# Antibody Fv design against a bacterial DUF1272 domain-containing protein

Target sequence: MKVLLRSKITCSECGHQKEEEMPTNACQFFYYCESCGMLLRPKAGDCCVFCSYGSVPCPPVQQGSCAC

Starting Fv, with the heavy chain (HC) and light chain (LC) each numbered sequentially: VH: EVKLVESGGGLVQPGGSLKLSCAASGITVSDYFMSWVRQTPEKRLEWVAYIALSDKYTYYPDTVKGRFTISRDNAKNSLYLQMSSLRSEDTAMYYCARLIIDPFGHRGMDVWGAGTTVTVSS VL: DIQMTQSPSSLSASLGGKVTITCKASQDIYGLIAWYQHKPGKGPRLLIQYANELAPDIPSRFTGSGSGRDYSFSISNLEPEDIAIYYCLQSDDLFTFGGGTQLEIK

Here is the predicted structure of the unmutated complex.
Amino acid sequence: MKVLLRSKITCSECGHQKEEEMPTNACQFFYYCESCGMLLRPKAGDCCVFCSYGSVPCPPVQQGSCAC
Amino acid sequence: EVKLVESGGGLVQPGGSLKLSCAASGITVSDYFMSWVRQTPEKRLEWVAYIALSDKYTYYPDTVKGRFTISRDNAKNSLYLQMSSLRSEDTAMYYCARLIIDPFGHRGMDVWGAGTTVTVSS
Amino acid sequence: DIQMTQSPSSLSASLGGKVTITCKASQDIYGLIAWYQHKPGKGPRLLIQYANELAPDIPSRFTGSGSGRDYSFSISNLEPEDIAIYYCLQSDDLFTFGGGTQLEIK
Repeated sequence: MKVLLRSKITCSECGHQKEEEMPTNACQFFYYCESCGMLLRPKAGDCCVFCSYGSVPCPPVQQGSCAC
Repeated sequence: EVKLVESGGGLVQPGGSLKLSCAASGITVSDYFMSWVRQTPEKRLEWVAYIALSDKYTYYPDTVKGRFTISRDNAKNSLYLQMSSLRSEDTAMYYCARLIIDPFGHRGMDVWGAGTTVTVSS
Repeated sequence: DIQMTQSPSSLSASLGGKVTITCKASQDIYGLIAWYQHKPGKGPRLLIQYANELAPDIPSRFTGSGSGRDYSFSISNLEPEDIAIYYCLQSDDLFTFGGGTQLEIK
């Protein structure tokens, strides 16, 4: 299974977008928008910020793991 | 060398207003988040405002929200804190600081001025 | 609101000794803590960021550690210029400083 390592995060407050490289073995629980300073946390039911706000979910979710 | 110099402090009566200034050199204030922090007479540090790269996004704790306004003037390379409805508990040394944001890491104030004193007293 | 409980409020220690200051957060802050030194007449000085990373030009005798809610800051080989108030700062949700620790050296 091909694992994608880059995801474009969109800030829910200001719409700023940035392509980020995702950690492969960890869940990212927070993200500070470098444009507006908003703290992004995963939405209810999501295990990481990439699942909530990214173009591609985090690597553990892509691999079928819910161990975020 | 990055240097921040606060001014505009003084003695003011309760209910009054005061505008603090912070002149920057060695950096362009529009390139950074900027912040104000105060130290009370009891030696507690309290964050009171920050402004993002977009001036549209400003943030305050509940203790000052609605009374304090952070702004900047990019032509003068300066940061401001407009304070109104001042109370005795606003008496403090006020510092401006550069705020560094790492999206996956730390937010913190790495460069500070020496401060300006505000005294709110009858 | 994230509360930061800093202990102790004051310390007295000998030159060349070691002291440890702690901060406890009211919730997990994921290592998003910094430590500052503050001397009269100057602005605070950043010592440690992201729990254990030395700020530029800070001597390695300053150290930080911890995780979750529990964080520690230590100064080894104490020098006279270390007399100051020390503060932790959480930056996970806005900013909250600890109550401060006054260090005196005898």

All structures and effects on binding here are computed predictions, not measurements.

## 1. LC L32→F

The model suggests that LC L32→F lowers affinity for the target. In the parent, the best design so far, this CDR-L1 leucine packs against target F30 and Y32. Phenylalanine gives no reliable pose, perhaps because a rigid ring fits poorly between those aromatics.

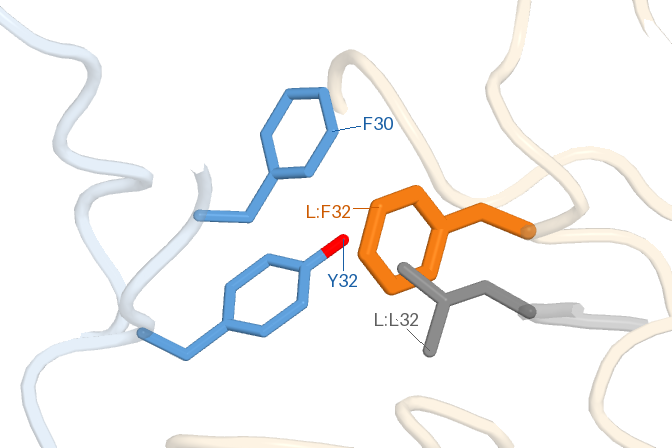
LC L32→F beside target F30 and Y32, with the old side chain gray, the new one orange and target residues blue. Throughout, dashed lines are the polar contacts of just the one model drawn; the description keeps to bonds found in a majority of the models.

## 2. HC F33→V

With HC F33→V, predicted binding is on par with the parent, which is kept. The CDR-H1 phenylalanine lies along target E34, S35, C36 and G37, whereas valine only grazes E34 and S35. The ring's broad contact therefore seems dispensable.

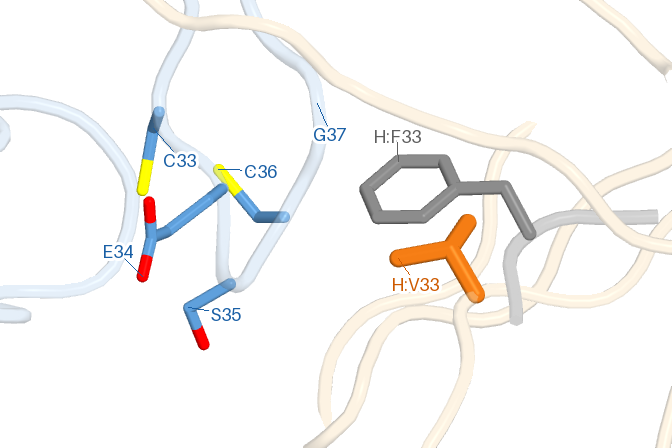
HC F33→V beside target C33 through G37.

## 3. HC F33→L

If HC F33→L goes ahead, the parent is expected to be by far the better binder. The packing along target E34 through G37 gives way to an uncertain pose. Since the smaller valine is tolerated, leucine's shape, branching farther from the backbone, is a likelier cause than lost bulk.

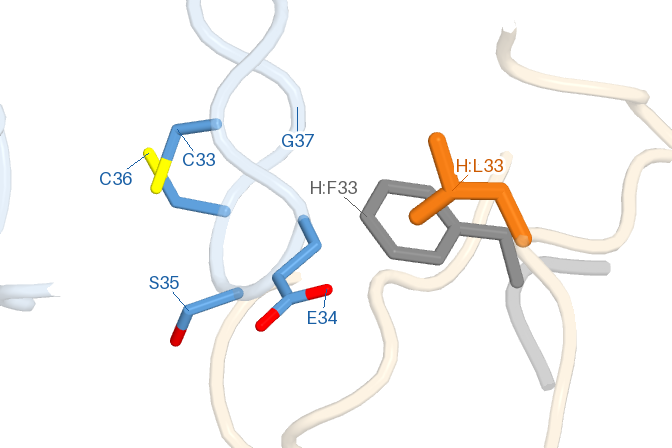
HC F33→L beside target C33 through G37.

## 4. HC F104→I

When HC F104→I is applied, predicted binding weakens. This CDR-H3 phenylalanine rests against target E20, Q28, Y31 and F50, and the isoleucine variant cannot be placed with confidence. A flat ring probably suits this partly aromatic patch better than a branched chain.

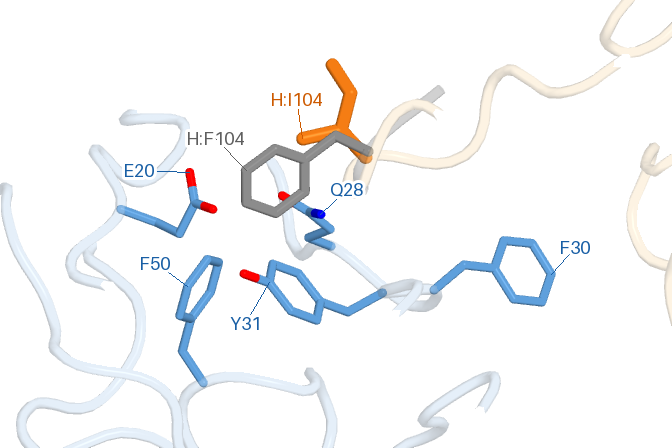
HC F104→I beside target E20, Q28, Y31 and F50.

## 5. HC F104→L

Compared with the parent, HC F104→L shows a loss of predicted affinity. Leucine also yields no dependable pose to replace the ring's contacts with target E20, Q28, Y31 and F50. Hydrophobicity alone appears insufficient here.

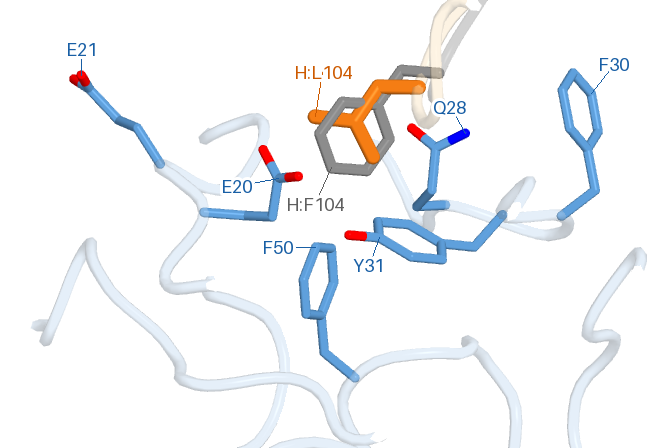
HC F104→L beside target E20, Q28, Y31 and F50.

## 6. HC P103→S

The model suggests that HC P103→S reduces affinity. The CDR-H3 proline packs against target Y31 and E34 and forms a backbone-to-backbone hydrogen bond with target Y32. With serine the pose is uncertain, plausibly because the loop loses both a nonpolar surface and a backbone restraint.

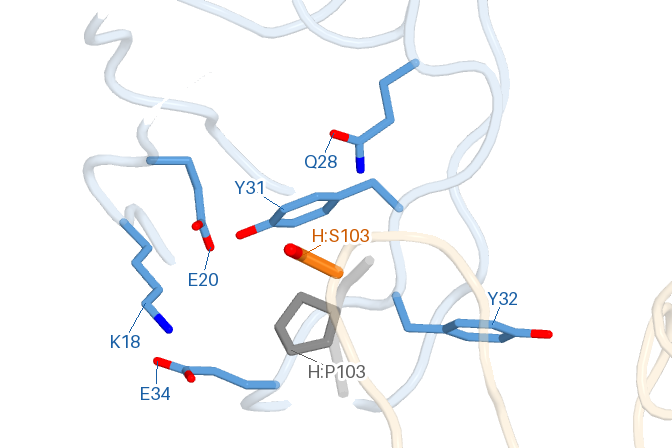
HC P103→S beside target Y31, Y32 and E34.

## 7. HC G105→R

With HC G105→R, the binder is predicted to be tighter than the parent, and the swap is carried forward. Glycine at this CDR-H3 position brushes target F30 and Y32, and arginine brushes only F30. Elsewhere, the HC F104 backbone gains a hydrogen bond to target Q28, while HC Y59 loses its bond to the target C36 backbone. Arginine's own contacts do not explain the gain, which may come from a change in how the loop sits.

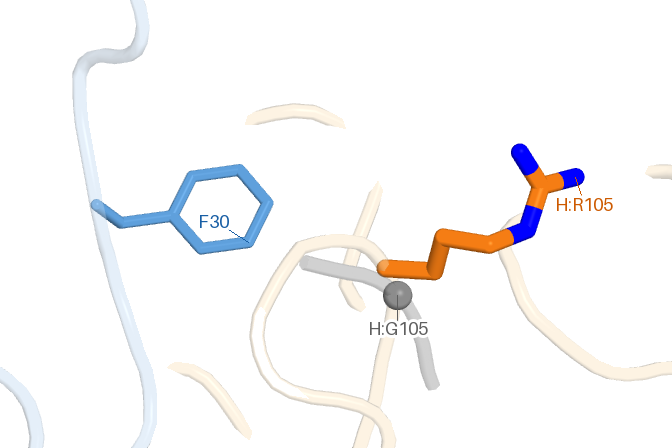
HC G105→R beside target F30.

## 8. HC S54→D

If HC S54→D goes ahead, the variant is expected to match the parent, which stays in place. Serine and aspartate both just skim target S35. This CDR-H2 position seems too peripheral for the added charge to matter.

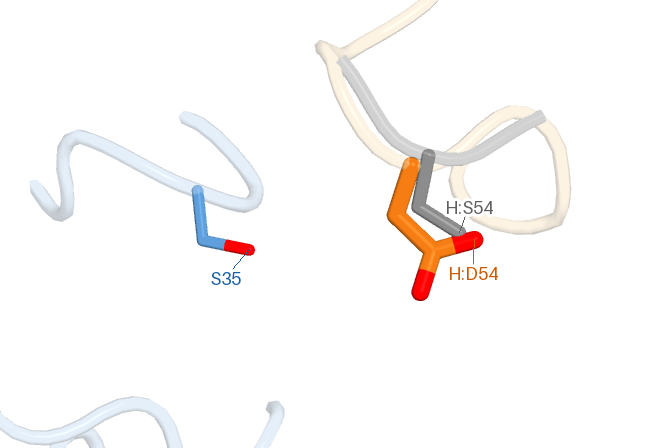
HC S54→D beside target S35.

## 9. LC L32→W

When LC L32→W is applied, predicted binding weakens sharply. Leucine's packing against target F30 and Y32 is replaced by an unreliable pose. Tryptophan is larger than phenylalanine and costs more, which is consistent with limited room.

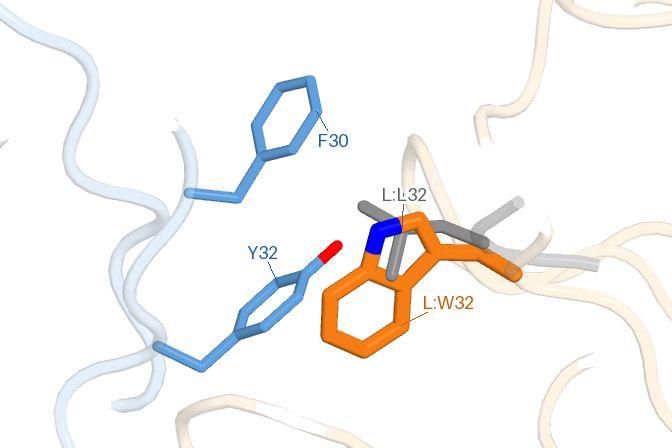
LC L32→W beside target F30 and Y32.

## 10. HC H106→N

Compared with the parent, HC H106→N shows essentially no change in predicted affinity and is not adopted. Histidine and asparagine each make only glancing contact with target Y32, so this CDR-H3 side chain probably contributes little.

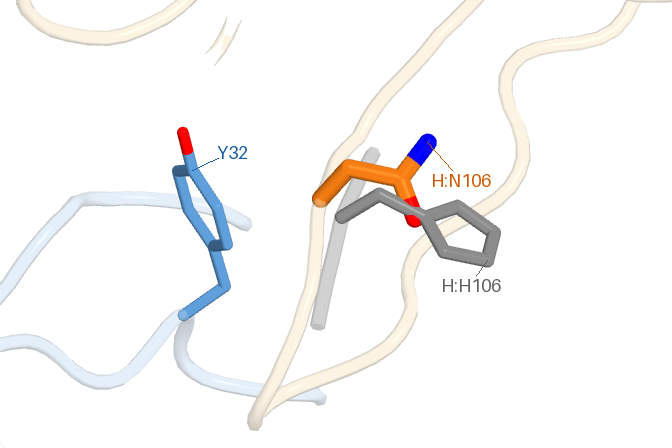
HC H106→N beside target Y32.

## 11. HC P103→I

The model suggests that HC P103→I leaves affinity far lower. Isoleucine keeps the backbone bond with target Y32 and the packing against E34, but loses Y31. Packing also disappears between HC F33 and target S35, HC F104 and target E20, and LC L32 and target Y32. New contacts from HC Y59 to target C36 and LC Y30 to target R41 evidently do not compensate. Changes this widespread suggest that proline helps position the whole interface.

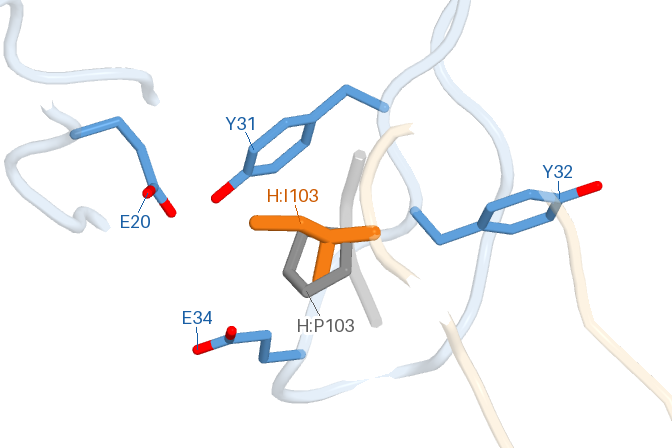
HC P103→I beside target Y31, Y32 and E34.

## 12. HC R105→P

With HC R105→P, predicted binding is much looser than the parent's. Arginine only brushes target F30, yet proline leaves no credible pose. The cause probably lies in the backbone, since proline lacks an amide hydrogen and forbids conformations open to both glycine and arginine.

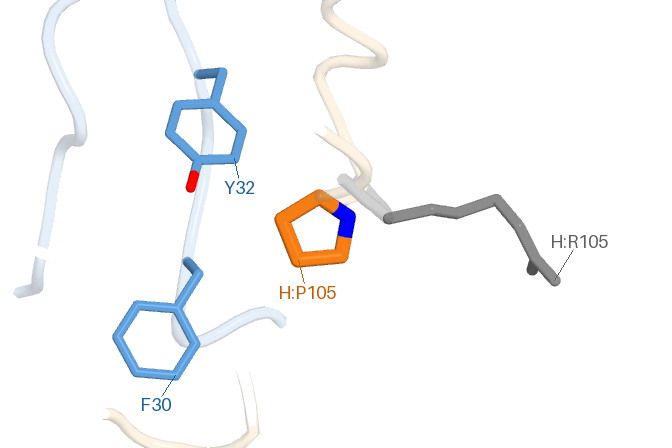
HC R105→P beside target F30 and Y32.

## 13. HC P103→L

If HC P103→L goes ahead, the parent is expected to bind much better. No trustworthy pose replaces proline's contacts with target Y31, Y32 and E34. Small polar and larger nonpolar replacements all fall short, pointing to a need for proline's compact, constrained ring.

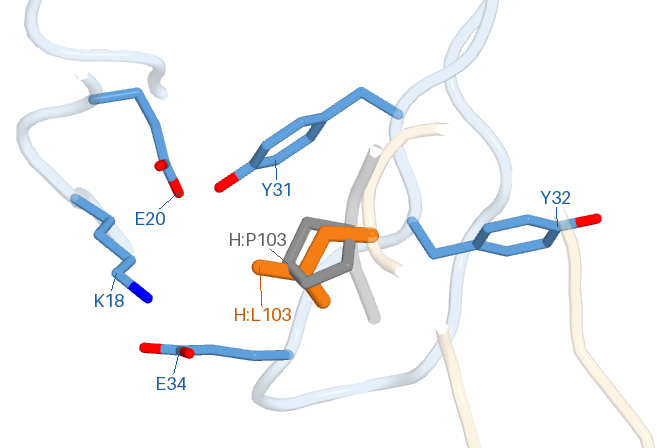
HC P103→L beside target Y31, Y32 and E34.

## 14. HC R107→Q

When HC R107→Q is applied, predicted binding stays about the same, and the parent is retained. The CDR-H3 arginine packs against target Y32 and hydrogen-bonds to the target G37 backbone. Glutamine keeps only the packing, while the LC D92 backbone gains a hydrogen bond to target R41. Either the G37 bond matters little or the new one offsets it.

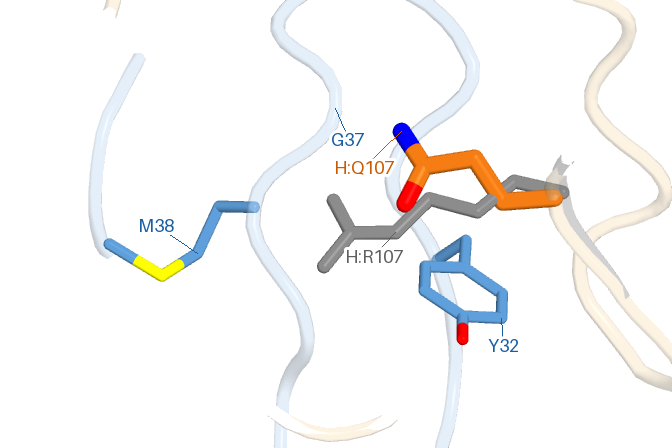
HC R107→Q beside target Y32, G37 and M38.

## 15. LC L32→Y

Compared with the parent, LC L32→Y shows a loss of predicted affinity. Tyrosine packs against target F30 and Y32 just as leucine does, so the contacts do not explain the drop. Every aromatic tried here trails leucine, suggesting that a smaller aliphatic chain fits more comfortably.

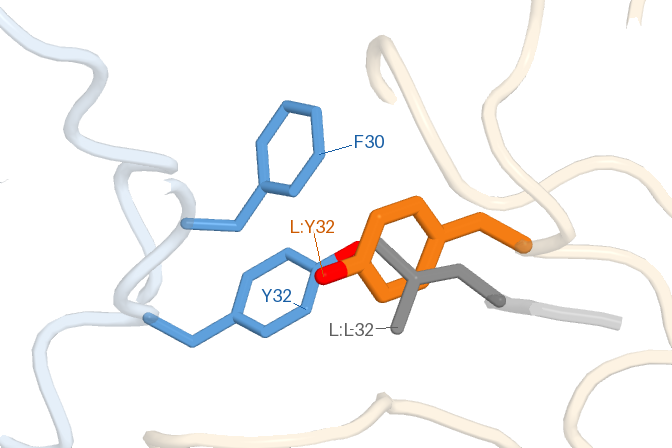
LC L32→Y beside target F30 and Y32.

## 16. HC F33→I

The model suggests that HC F33→I raises affinity, and the variant becomes the parent. Where phenylalanine spans target E34 through G37, isoleucine packs against C36 alone. In CDR-H2, HC Y50 gains packing against target G37, and HC L53 gains packing and a backbone-to-backbone hydrogen bond with target S35. Contacts from HC Y57 to target C36 and LC Y30 to target F30 are lost.

A compact, β-branched side chain may let CDR-H2 settle against this target loop. That would fit the series: valine shares the branching but has less reach, while leucine has isoleucine's size but a different shape.

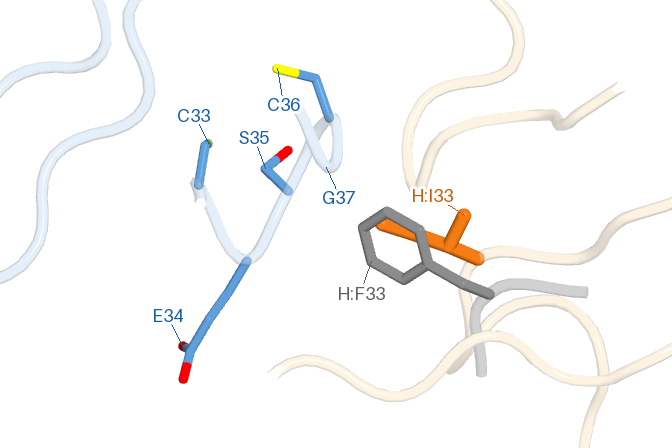
HC F33→I beside target C33 through G37.

## 17. HC I101→T

With HC I101→T, predicted binding is far looser than the parent's. This CDR-H3 isoleucine packs against target Y32, E34 and G37, and threonine keeps only Y32. HC I33 also loses target C36, HC Y50 loses its packing on target G37, and HC Y59 loses a hydrogen bond to target E13. The shorter, polar side chain probably underfills a spot that supports these neighboring contacts.

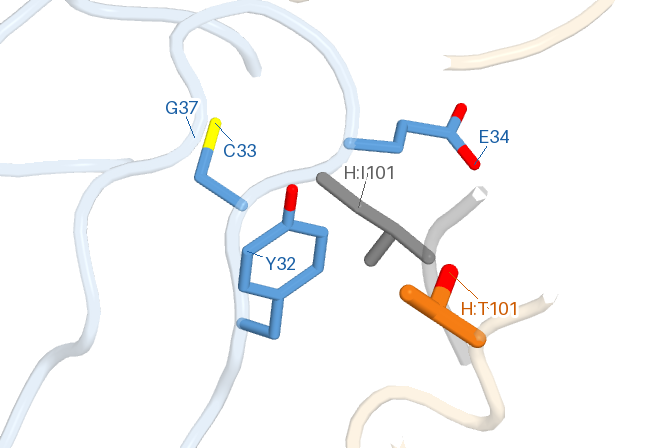
HC I101→T beside target Y32, E34 and G37.

## 18. HC Y50→N

If HC Y50→N goes ahead, the parent is expected to remain the better binder. The CDR-H2 tyrosine hydrogen-bonds to the target C36 backbone and packs against G37. Asparagine, presumably too short, makes no lasting target contact. Added packing from HC I33 to target S35 and HC Y59 to target C36 does not appear to make up the difference.

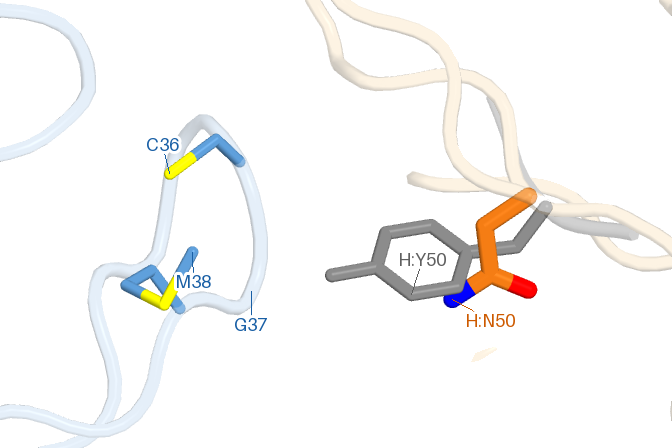
HC Y50→N beside target C36, G37 and M38.

## The best design and what the target wants

The best design carries HC G105→R and HC F33→I. It is predicted to bind far better than the starting Fv, with moderate confidence in the modelled interface.

Final sequence: VH: EVKLVESGGGLVQPGGSLKLSCAASGITVSDYIMSWVRQTPEKRLEWVAYIALSDKYTYYPDTVKGRFTISRDNAKNSLYLQMSSLRSEDTAMYYCARLIIDPFRHRGMDVWGAGTTVTVSS VL: DIQMTQSPSSLSASLGGKVTITCKASQDIYGLIAWYQHKPGKGPRLLIQYANELAPDIPSRFTGSGSGRDYSFSISNLEPEDIAIYYCLQSDDLFTFGGGTQLEIK

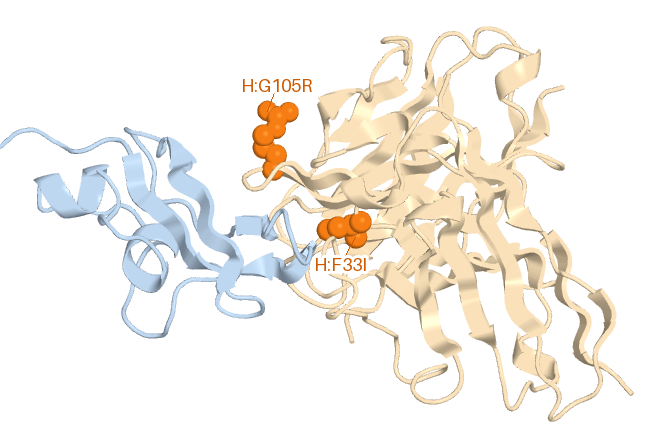
The final complex, with the target pale blue, the binder pale orange and side chains that differ from the start as orange spheres.

The predictions favor a closely fitted CDR-H3 around target Y31 and Y32: nonpolar isoleucine at HC 101, proline at HC 103, and an aromatic ring at HC 104 reaching target E20, Q28, Y31 and F50. Arginine is preferred at HC 105, apparently for indirect reasons. Along target S35 through G37, they favor isoleucine at HC 33 and a long, hydrogen-bonding tyrosine at HC 50. Against target F30 and Y32, leucine is the best of the residues tried at LC 32.

HC 54, 106 and 107 each tolerate the polar swap tried. The final model also pairs HC Y59 with target E13, LC S91 with target Y32, and LC D92 with target R41 through a salt bridge, though no round tests these positions.

The predictions argue against aromatics at LC 32, leucine at HC 33, shorter polar residues at HC 50 or 101, replacing HC P103, aliphatic chains at HC 104 and proline at HC 105.